# Designing a minibinder against Putative host specificity protein A

A lone tryptophan marks the site considered here on the target, Putative host specificity protein A, where strands, loops and a helical stretch come together. The binder is a 64-residue minibinder. All structures and outcomes below are computed predictions, and none has been measured at the bench.

Target sequence: MMLIGPHYRRAGDLPLIGEADTLGFIRSSFKPSLHLQGFATSEAYVKNAMRMVQMQNRWEVYVYDDALNPVAVAHYALSDDIHHGKVAVPVTVLVMPEHRNSKEVSRLLTSGIKQAVAYLGCSLYYKVKHISPTVQQHILRKM

Starting binder sequence: MLTEKQKKYIQEIIDLINKDAGKKGAAKVTRDDYGTFVLFIFADITRKTVKEALKILNKLQKSN

A model of the two together, with the target as the first chain:
Amino acid sequence: MMLIGPHYRRAGDLPLIGEADTLGFIRSSFKPSLHLQGFATSEAYVKNAMRMVQMQNRWEVYVYDDALNPVAVAHYALSDDIHHGKVAVPVTVLVMPEHRNSKEVSRLLTSGIKQAVAYLGCSLYYKVKHISPTVQQHILRKM
Amino acid sequence: MLTEKQKKYIQEIIDLINKDAGKKGAAKVTRDDYGTFVLFIFADITRKTVKEALKILNKLQKSN
Repeated sequence: MMLIGPHYRRAGDLPLIGEADTLGFIRSSFKPSLHLQGFATSEAYVKNAMRMVQMQNRWEVYVYDDALNPVAVAHYALSDDIHHGKVAVPVTVLVMPEHRNSKEVSRLLTSGIKQAVAYLGCSLYYKVKHISPTVQQHILRKM
Repeated sequence: MLTEKQKKYIQEIIDLINKDAGKKGAAKVTRDDYGTFVLFIFADITRKTVKEALKILNKLQKSN
């Protein structure tokens, strides 16, 4: 397992891994119970997610396997949080299904996220957990 | 405590990325708290160069 990042991308730039691999992550993240509450189809979700991962100036982090396949991604951007001021927020955090319980992938991804947060100049960042299709947990973390 | 082989791989990665970027300072290689080598890229470069850098980074990780 290898970590690449943080890598800076501007709004409008494709993700570092390119369109095809980004779409692979987005498609693997589709959950009907979550995404069809608002989107009419999986294709509508995928199109919107692909657009949104390119909308912000951001730092990108990737974990690769030994076969040079990307298996995890995190994009972090600067936000102005009403309660906490300057906070680094996830634009996307995705792990391929076969690696979602991997301690090594989780450790590497977390290490990369902290470096991205440091490059954003933030002392605070959020992790987001999807508890259920209708409940998201936003966990404030300190550097 | 980098070996000469590790230093060579690091320099190859940096040179490759700087060449694609057309400038110095476009890449940096560090170790994290667990001893894993991490590649930073500060410039817009081609996917071909990223893949080539990953191959060398994989060799560097295996030398660790």

Each variant makes one substitution in the reference, meaning the best design so far, and is compared with it. Substitutions are always in the binder, and target residues are identified as such.

## 1. V38T

The starting design has no reliable placement on the target, so V38, in its second strand, has no contacts to assign. What happens when it becomes threonine?

Predicted affinity increases greatly, and V38T is carried forward. The binder now takes a defined position, with T38 against the target's L3. Threonine keeps valine's branched, strand-friendly shape but trades a methyl for a hydroxyl, which suggests that this spot favors a small side chain with some polarity.

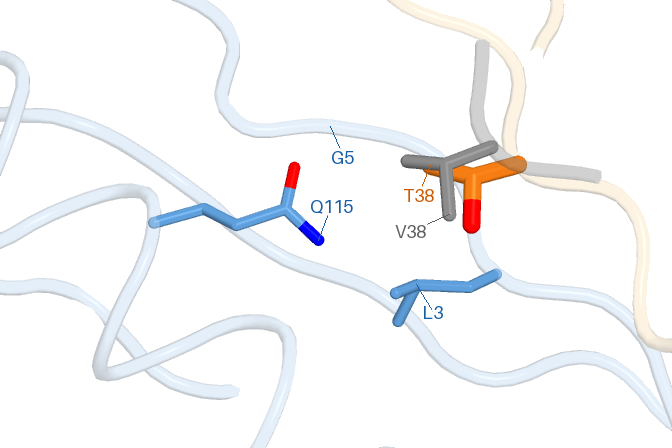
V38T, with the old side chain in gray, the new one in orange, and target residues L3, G5 and Q115 in blue. In every panel, a dashed line is a polar contact in that particular model; some don't hold up in repeat predictions, and the text doesn't count them.

## 2. L54M

L54, in the binder's second helix, rests against the target's I4 and Y64. How does a more flexible methionine compare?

Predicted affinity is essentially unchanged, and the reference keeps leucine. M54 meets the same partners, so either hydrophobic side chain seems adequate. Elsewhere, binder D44 gains a salt bridge to target R10 and binder K62 meets target D66, without evident benefit.

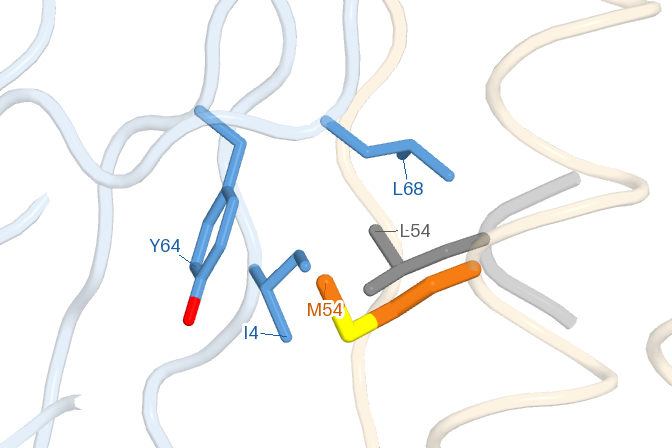
L54M beside target residues I4, Y64 and L68.

## 3. F37L

F37, in the binder's second strand, shares a backbone hydrogen bond with the target's L3. What does leucine do here?

The substitution is predicted to diminish binding and is dropped. The backbone bond survives, and binder A43 gains one to target H7, while binder Q61 leaves target M2. The local contacts do not explain the decrease, though the ring may help support the binder's own fold.

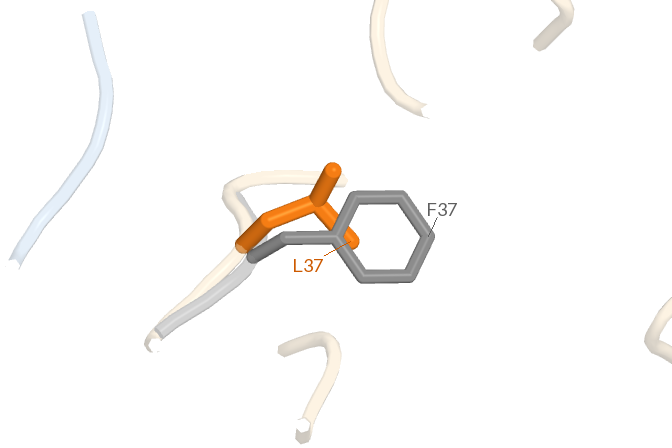
F37L, with no target residue near enough to be drawn.

## 4. F40Q

Farther along that strand, F40 lies against the target's P6, Q115 and Y119. What follows when glutamine takes its place?

A large increase in predicted affinity makes this variant the reference. Q40 nestles against the target's G5, P6 and Y119, hydrogen bonding to Y119 and to the backbone of P6. Binder K55 also reaches target L68, while binder F42 eases off target Y119. Glutamine's amide probably satisfies polar groups that a phenyl ring can only cover.

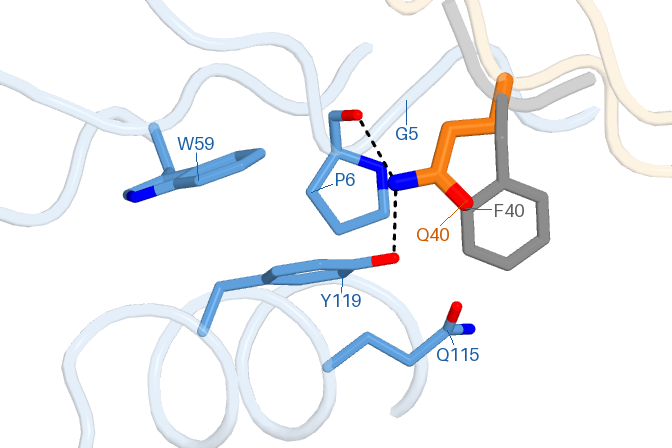
F40Q among target residues G5, P6, W59, Q115 and Y119.

## 5. R47M

R47, in the binder's second helix, leans on the target's I17, hydrogen bonds to its backbone and forms a salt bridge with target D21. How does uncharged methionine fare?

Predicted affinity decreases sharply, so arginine stays. M47 still touches target I17 but makes neither polar interaction, and binder L39 and Q40 lose contacts too. A new salt bridge from binder K51 to target D21 does not compensate, suggesting that arginine's bond to the backbone matters alongside its charge.

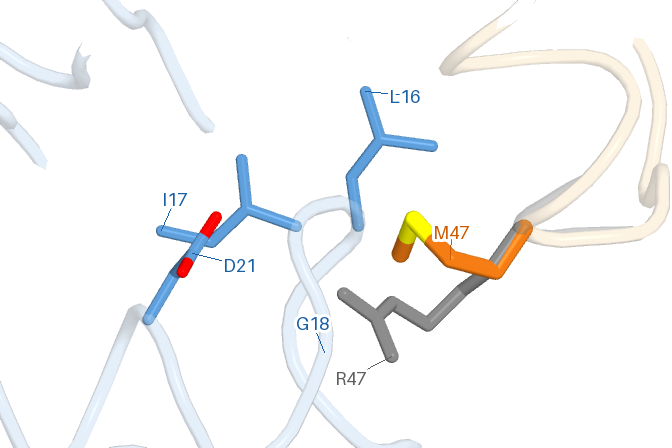
R47M near target residues L16, I17, G18 and D21.

## 6. Q61F

Near the end of the same helix, Q61 sits against the target's M2. What is the effect of phenylalanine?

It is predicted to diminish binding greatly and is not kept. F61 only grazes the target's M1, M2 and D66. Packing shifts elsewhere, and binder Q40 loses its bond to target P6. The rigid ring may be unable to settle where the slimmer glutamine fits.

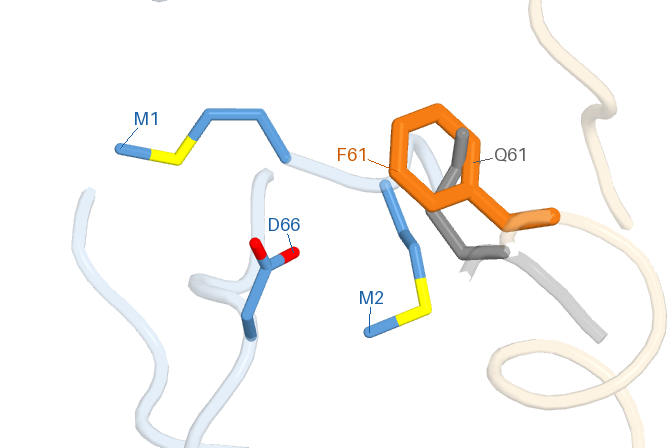
Q61F with target residues M1, M2 and D66.

## 7. T38L

Back in the binder's second strand, T38 contacts the target's L3. What if it becomes leucine?

Predicted affinity decreases steeply, and threonine remains. The binder can no longer be placed with confidence, so no new contacts can be read. Both valine and leucine leave the placement uncertain, which points to threonine's hydroxyl as the useful feature, although no target partner for it is evident.

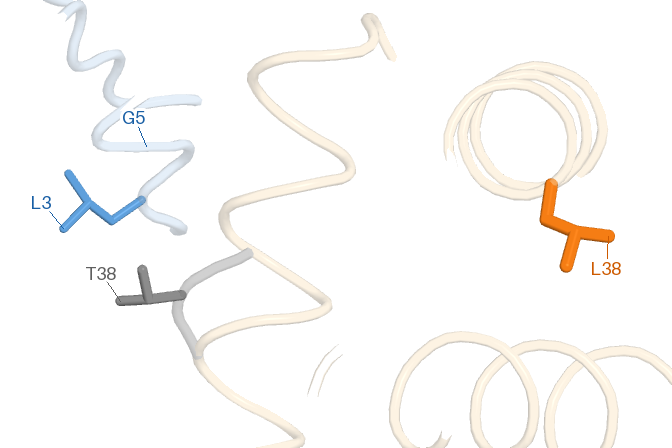
T38L laid onto the reference's pose, with target residues L3 and G5.

## 8. I41Q

I41, also in that strand, lies against the target's H7 and hydrogen bonds to it through the binder backbone. How does glutamine perform at this position?

The variant is set aside after a large decrease in predicted affinity. Q41 still touches and bonds to target H7, but binder F37 loses its backbone bond to target L3, and binder L39 leaves target I4. Despite new contacts elsewhere, the strand pairing seems to suffer without isoleucine's branched, hydrophobic side chain.

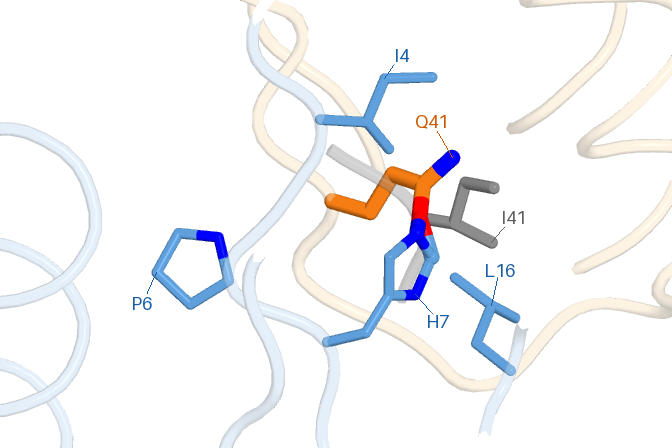
I41Q alongside target residues I4, P6, H7 and L16.

## 9. R31K

R31, in the binder's first strand, has no consistent contact with the target. Does changing it to lysine matter?

Although the charge is preserved, the substitution is predicted to diminish binding severely, and arginine stays. K31 likewise finds no lasting partner, yet binder Q40 trades its hydrogen bonds with target P6 and Y119 for one with target Q115. The effect is presumably indirect, perhaps through the binder's fold.

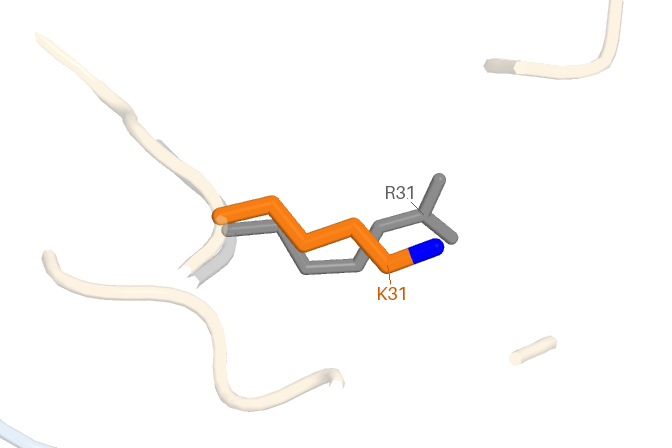
R31K, with no target residue within drawing distance.

## 10. F42A

F42, in the loop after the binder's second strand, only brushes the target's Y119. What comes of trimming it to alanine?

Predicted affinity decreases greatly, so the reference stands. A42 actually sits against target Y119, and the binder's second helix gains contacts. However, binder F37 and Q40 lose their bonds to the backbone of target L3 and P6, respectively. The ring may help hold the neighboring strand in position.

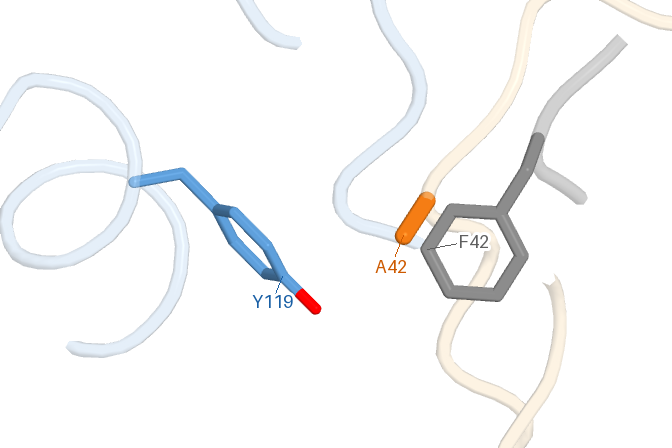
F42A next to target residue Y119.

## 11. V50F

V50, in the binder's second helix, touches the target's L16. How does the much larger phenylalanine compare?

This substitution is predicted to boost binding and joins the reference. F50 keeps target L16 and also reaches target I4, I17 and Y64, while binder K55 slips away from target L68. The ring appears to fill a hydrophobic hollow that valine is too short to span.

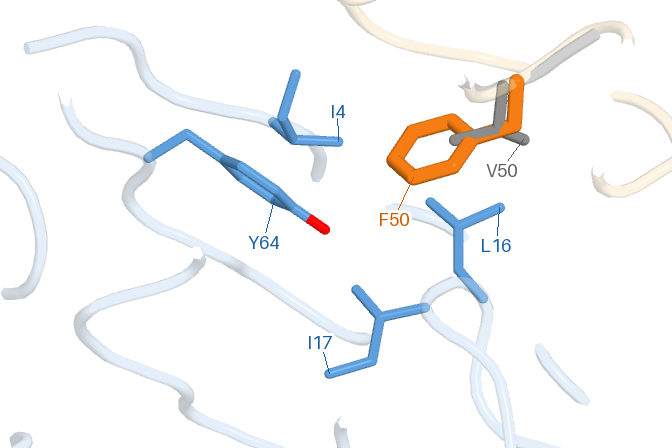
V50F among target residues I4, L16, I17 and Y64.

## 12. A43L

The binder's loop residue A43 makes only glancing contact with the target's H7. What does leucine's extra bulk do?

Predicted affinity decreases, and alanine is retained. L43 engages target H7 no better, while binder Q40 loses its bond to target P6 and its packing against target Y119. The larger side chain may disturb the loop without finding a surface to cover.

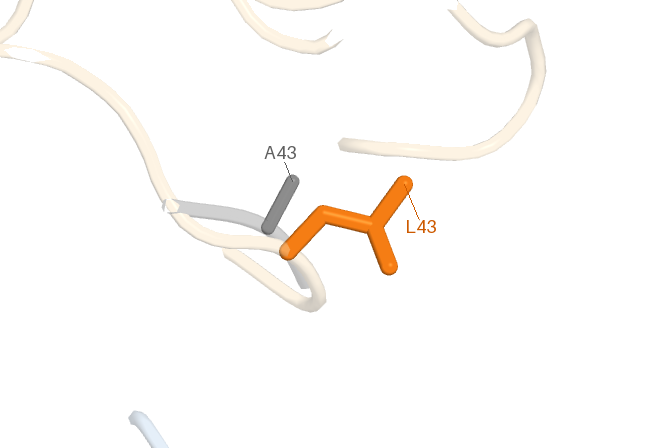
A43L, with no target residue close enough to appear.

## 13. L57T

L57, in the binder's second helix, rests on the target's M2. How does a smaller, more polar threonine fare?

Predicted affinity holds about level, leaving the reference as it is. T57 also rests on target M2, so this contact apparently does not require leucine's full size.

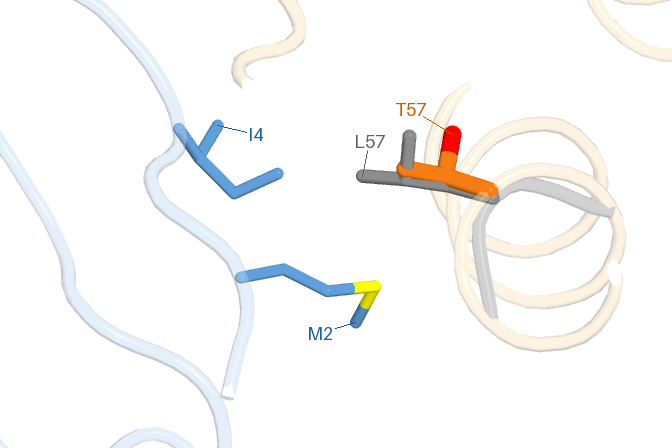
L57T near target residues M2 and I4.

## 14. K55V

In the same helix, K55 now just skims the target's L68. What happens with valine there?

There is no appreciable change in predicted affinity, and lysine stays. V55 makes equally faint contact with target L68. The position probably lies too near the rim for this loss of charge and length to matter.

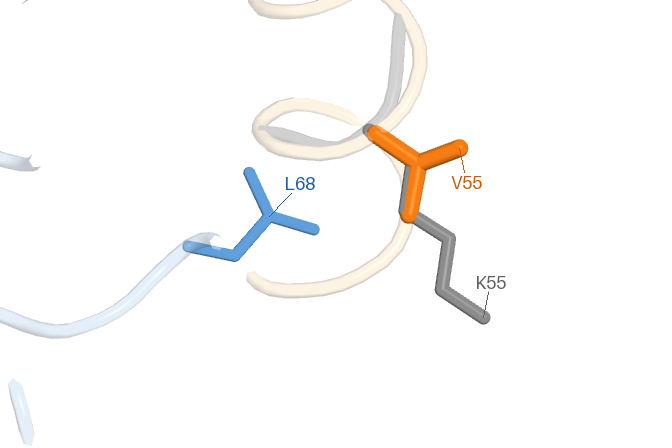
K55V beside target residue L68.

## 15. F50I

The binder's helical F50 contacts the target's I4, L16, I17 and Y64. What is the result of exchanging it for isoleucine?

The exchange is predicted to diminish binding greatly, so phenylalanine remains. Like valine, I50 reaches only target L16. Binder R47 gains contact with target G18, but binder T36 leaves target M2 and binder Q40 loses its bond to target P6. Hydrophobicity alone seems insufficient without the ring's reach.

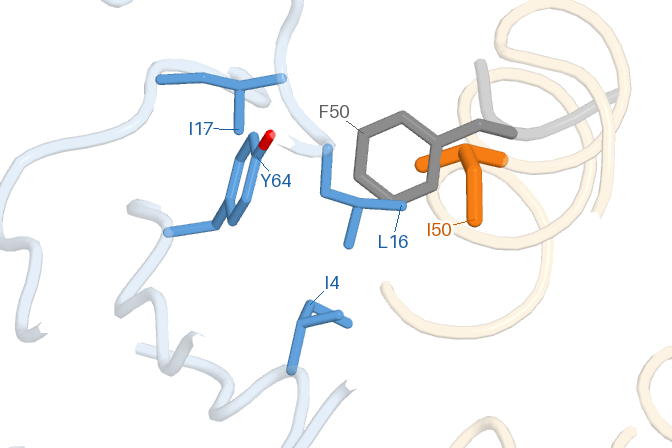
F50I with target residues I4, L16, I17 and Y64.

## 16. Y34F

Y34, in the loop between the binder's strands, lies against the target's R107. What does removing its hydroxyl, to give phenylalanine, do?

Predicted affinity stays much the same, and the reference keeps tyrosine. F34 preserves the contact with target R107, which suggests that the ring provides it and the hydroxyl adds little.

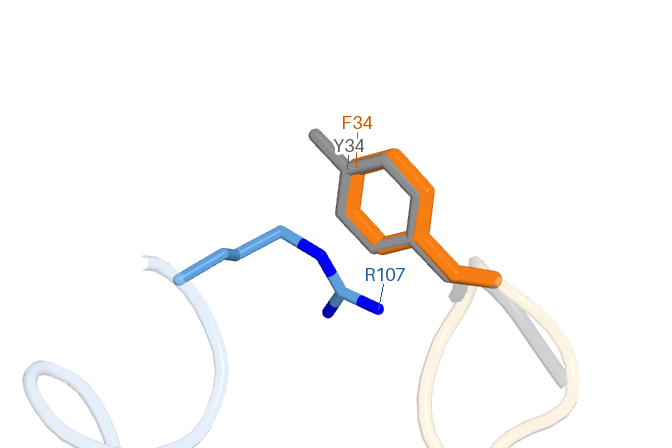
Y34F next to target residue R107.

## 17. F37I

The binder's F37 pairs with the target's L3 through their backbones. How does isoleucine, a common residue in strands, compare?

A decrease in predicted affinity leaves phenylalanine in place. I37 keeps the backbone bond, but neighboring binder T36 loses its contact with target M2 and its hydrogen bond to target R107. Since leucine also falls short, the aromatic ring may help shape this end of the strand.

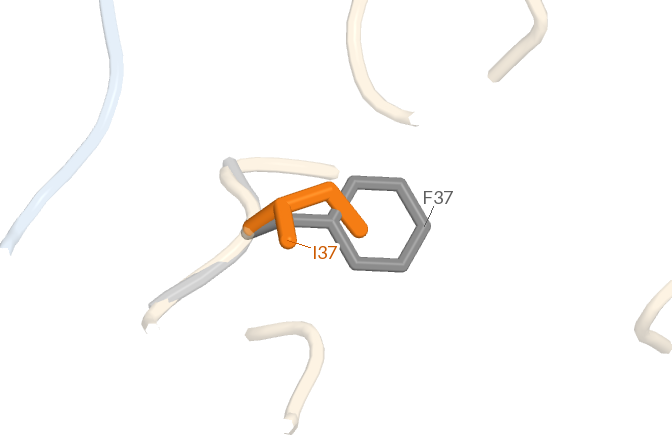
F37I, with no target residue near enough to be shown.

## The final design

The best design overall carries V38T, F40Q and V50F. Its predicted affinity is far higher than that of the starting design, and its interface is modelled with confidence.

Final binder sequence: MLTEKQKKYIQEIIDLINKDAGKKGAAKVTRDDYGTFTLQIFADITRKTFKEALKILNKLQKSN

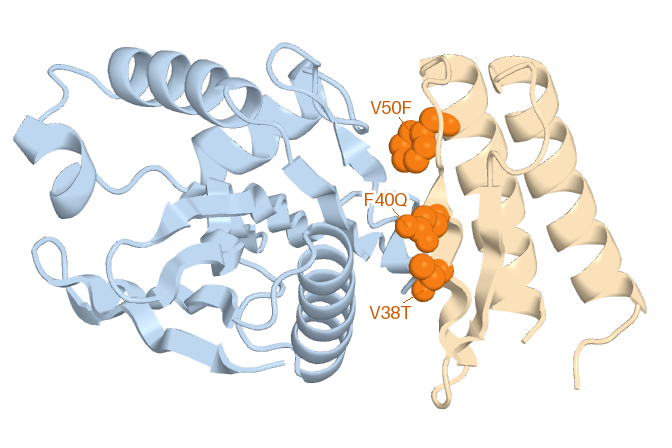
The whole final complex, with the target in pale blue, the binder in pale orange and the side chains that differ from the start as orange spheres.

## What this target wants from a binder

The predictions favor a binder strand laid along the target's N-terminal segment, with the backbone of binder F37, L39 and I41 hydrogen bonding to target L3, G5 and H7. On that strand, they prefer an aromatic ring at 37, a small polar threonine at 38 and a branched hydrophobic side chain at 41. Position 40 suits glutamine, whose amide can bond to target Y119 and the backbone of target P6.

On the binder's second helix, they favor arginine at 47, bonding to the backbone of target I17, and a large aromatic side chain at 50 to span target I4, L16, I17 and Y64. Leucine or methionine serves at 54, and glutamine is preferred to phenylalanine at 61. Binder N58 bonds to the backbone of target D66, while binder D32 and D44 form salt bridges with target R107 and R9, respectively, though no variant tests these positions.

The substitutions tried at binder positions 34, 55 and 57 make little predicted difference. The predictions argue against purely hydrocarbon side chains at 38, smaller aliphatic ones at 37 or 50, loss of arginine at 47 and added bulk at 43. They also favor keeping binder R31 and F42, so a residue with little direct contact is not necessarily free to change.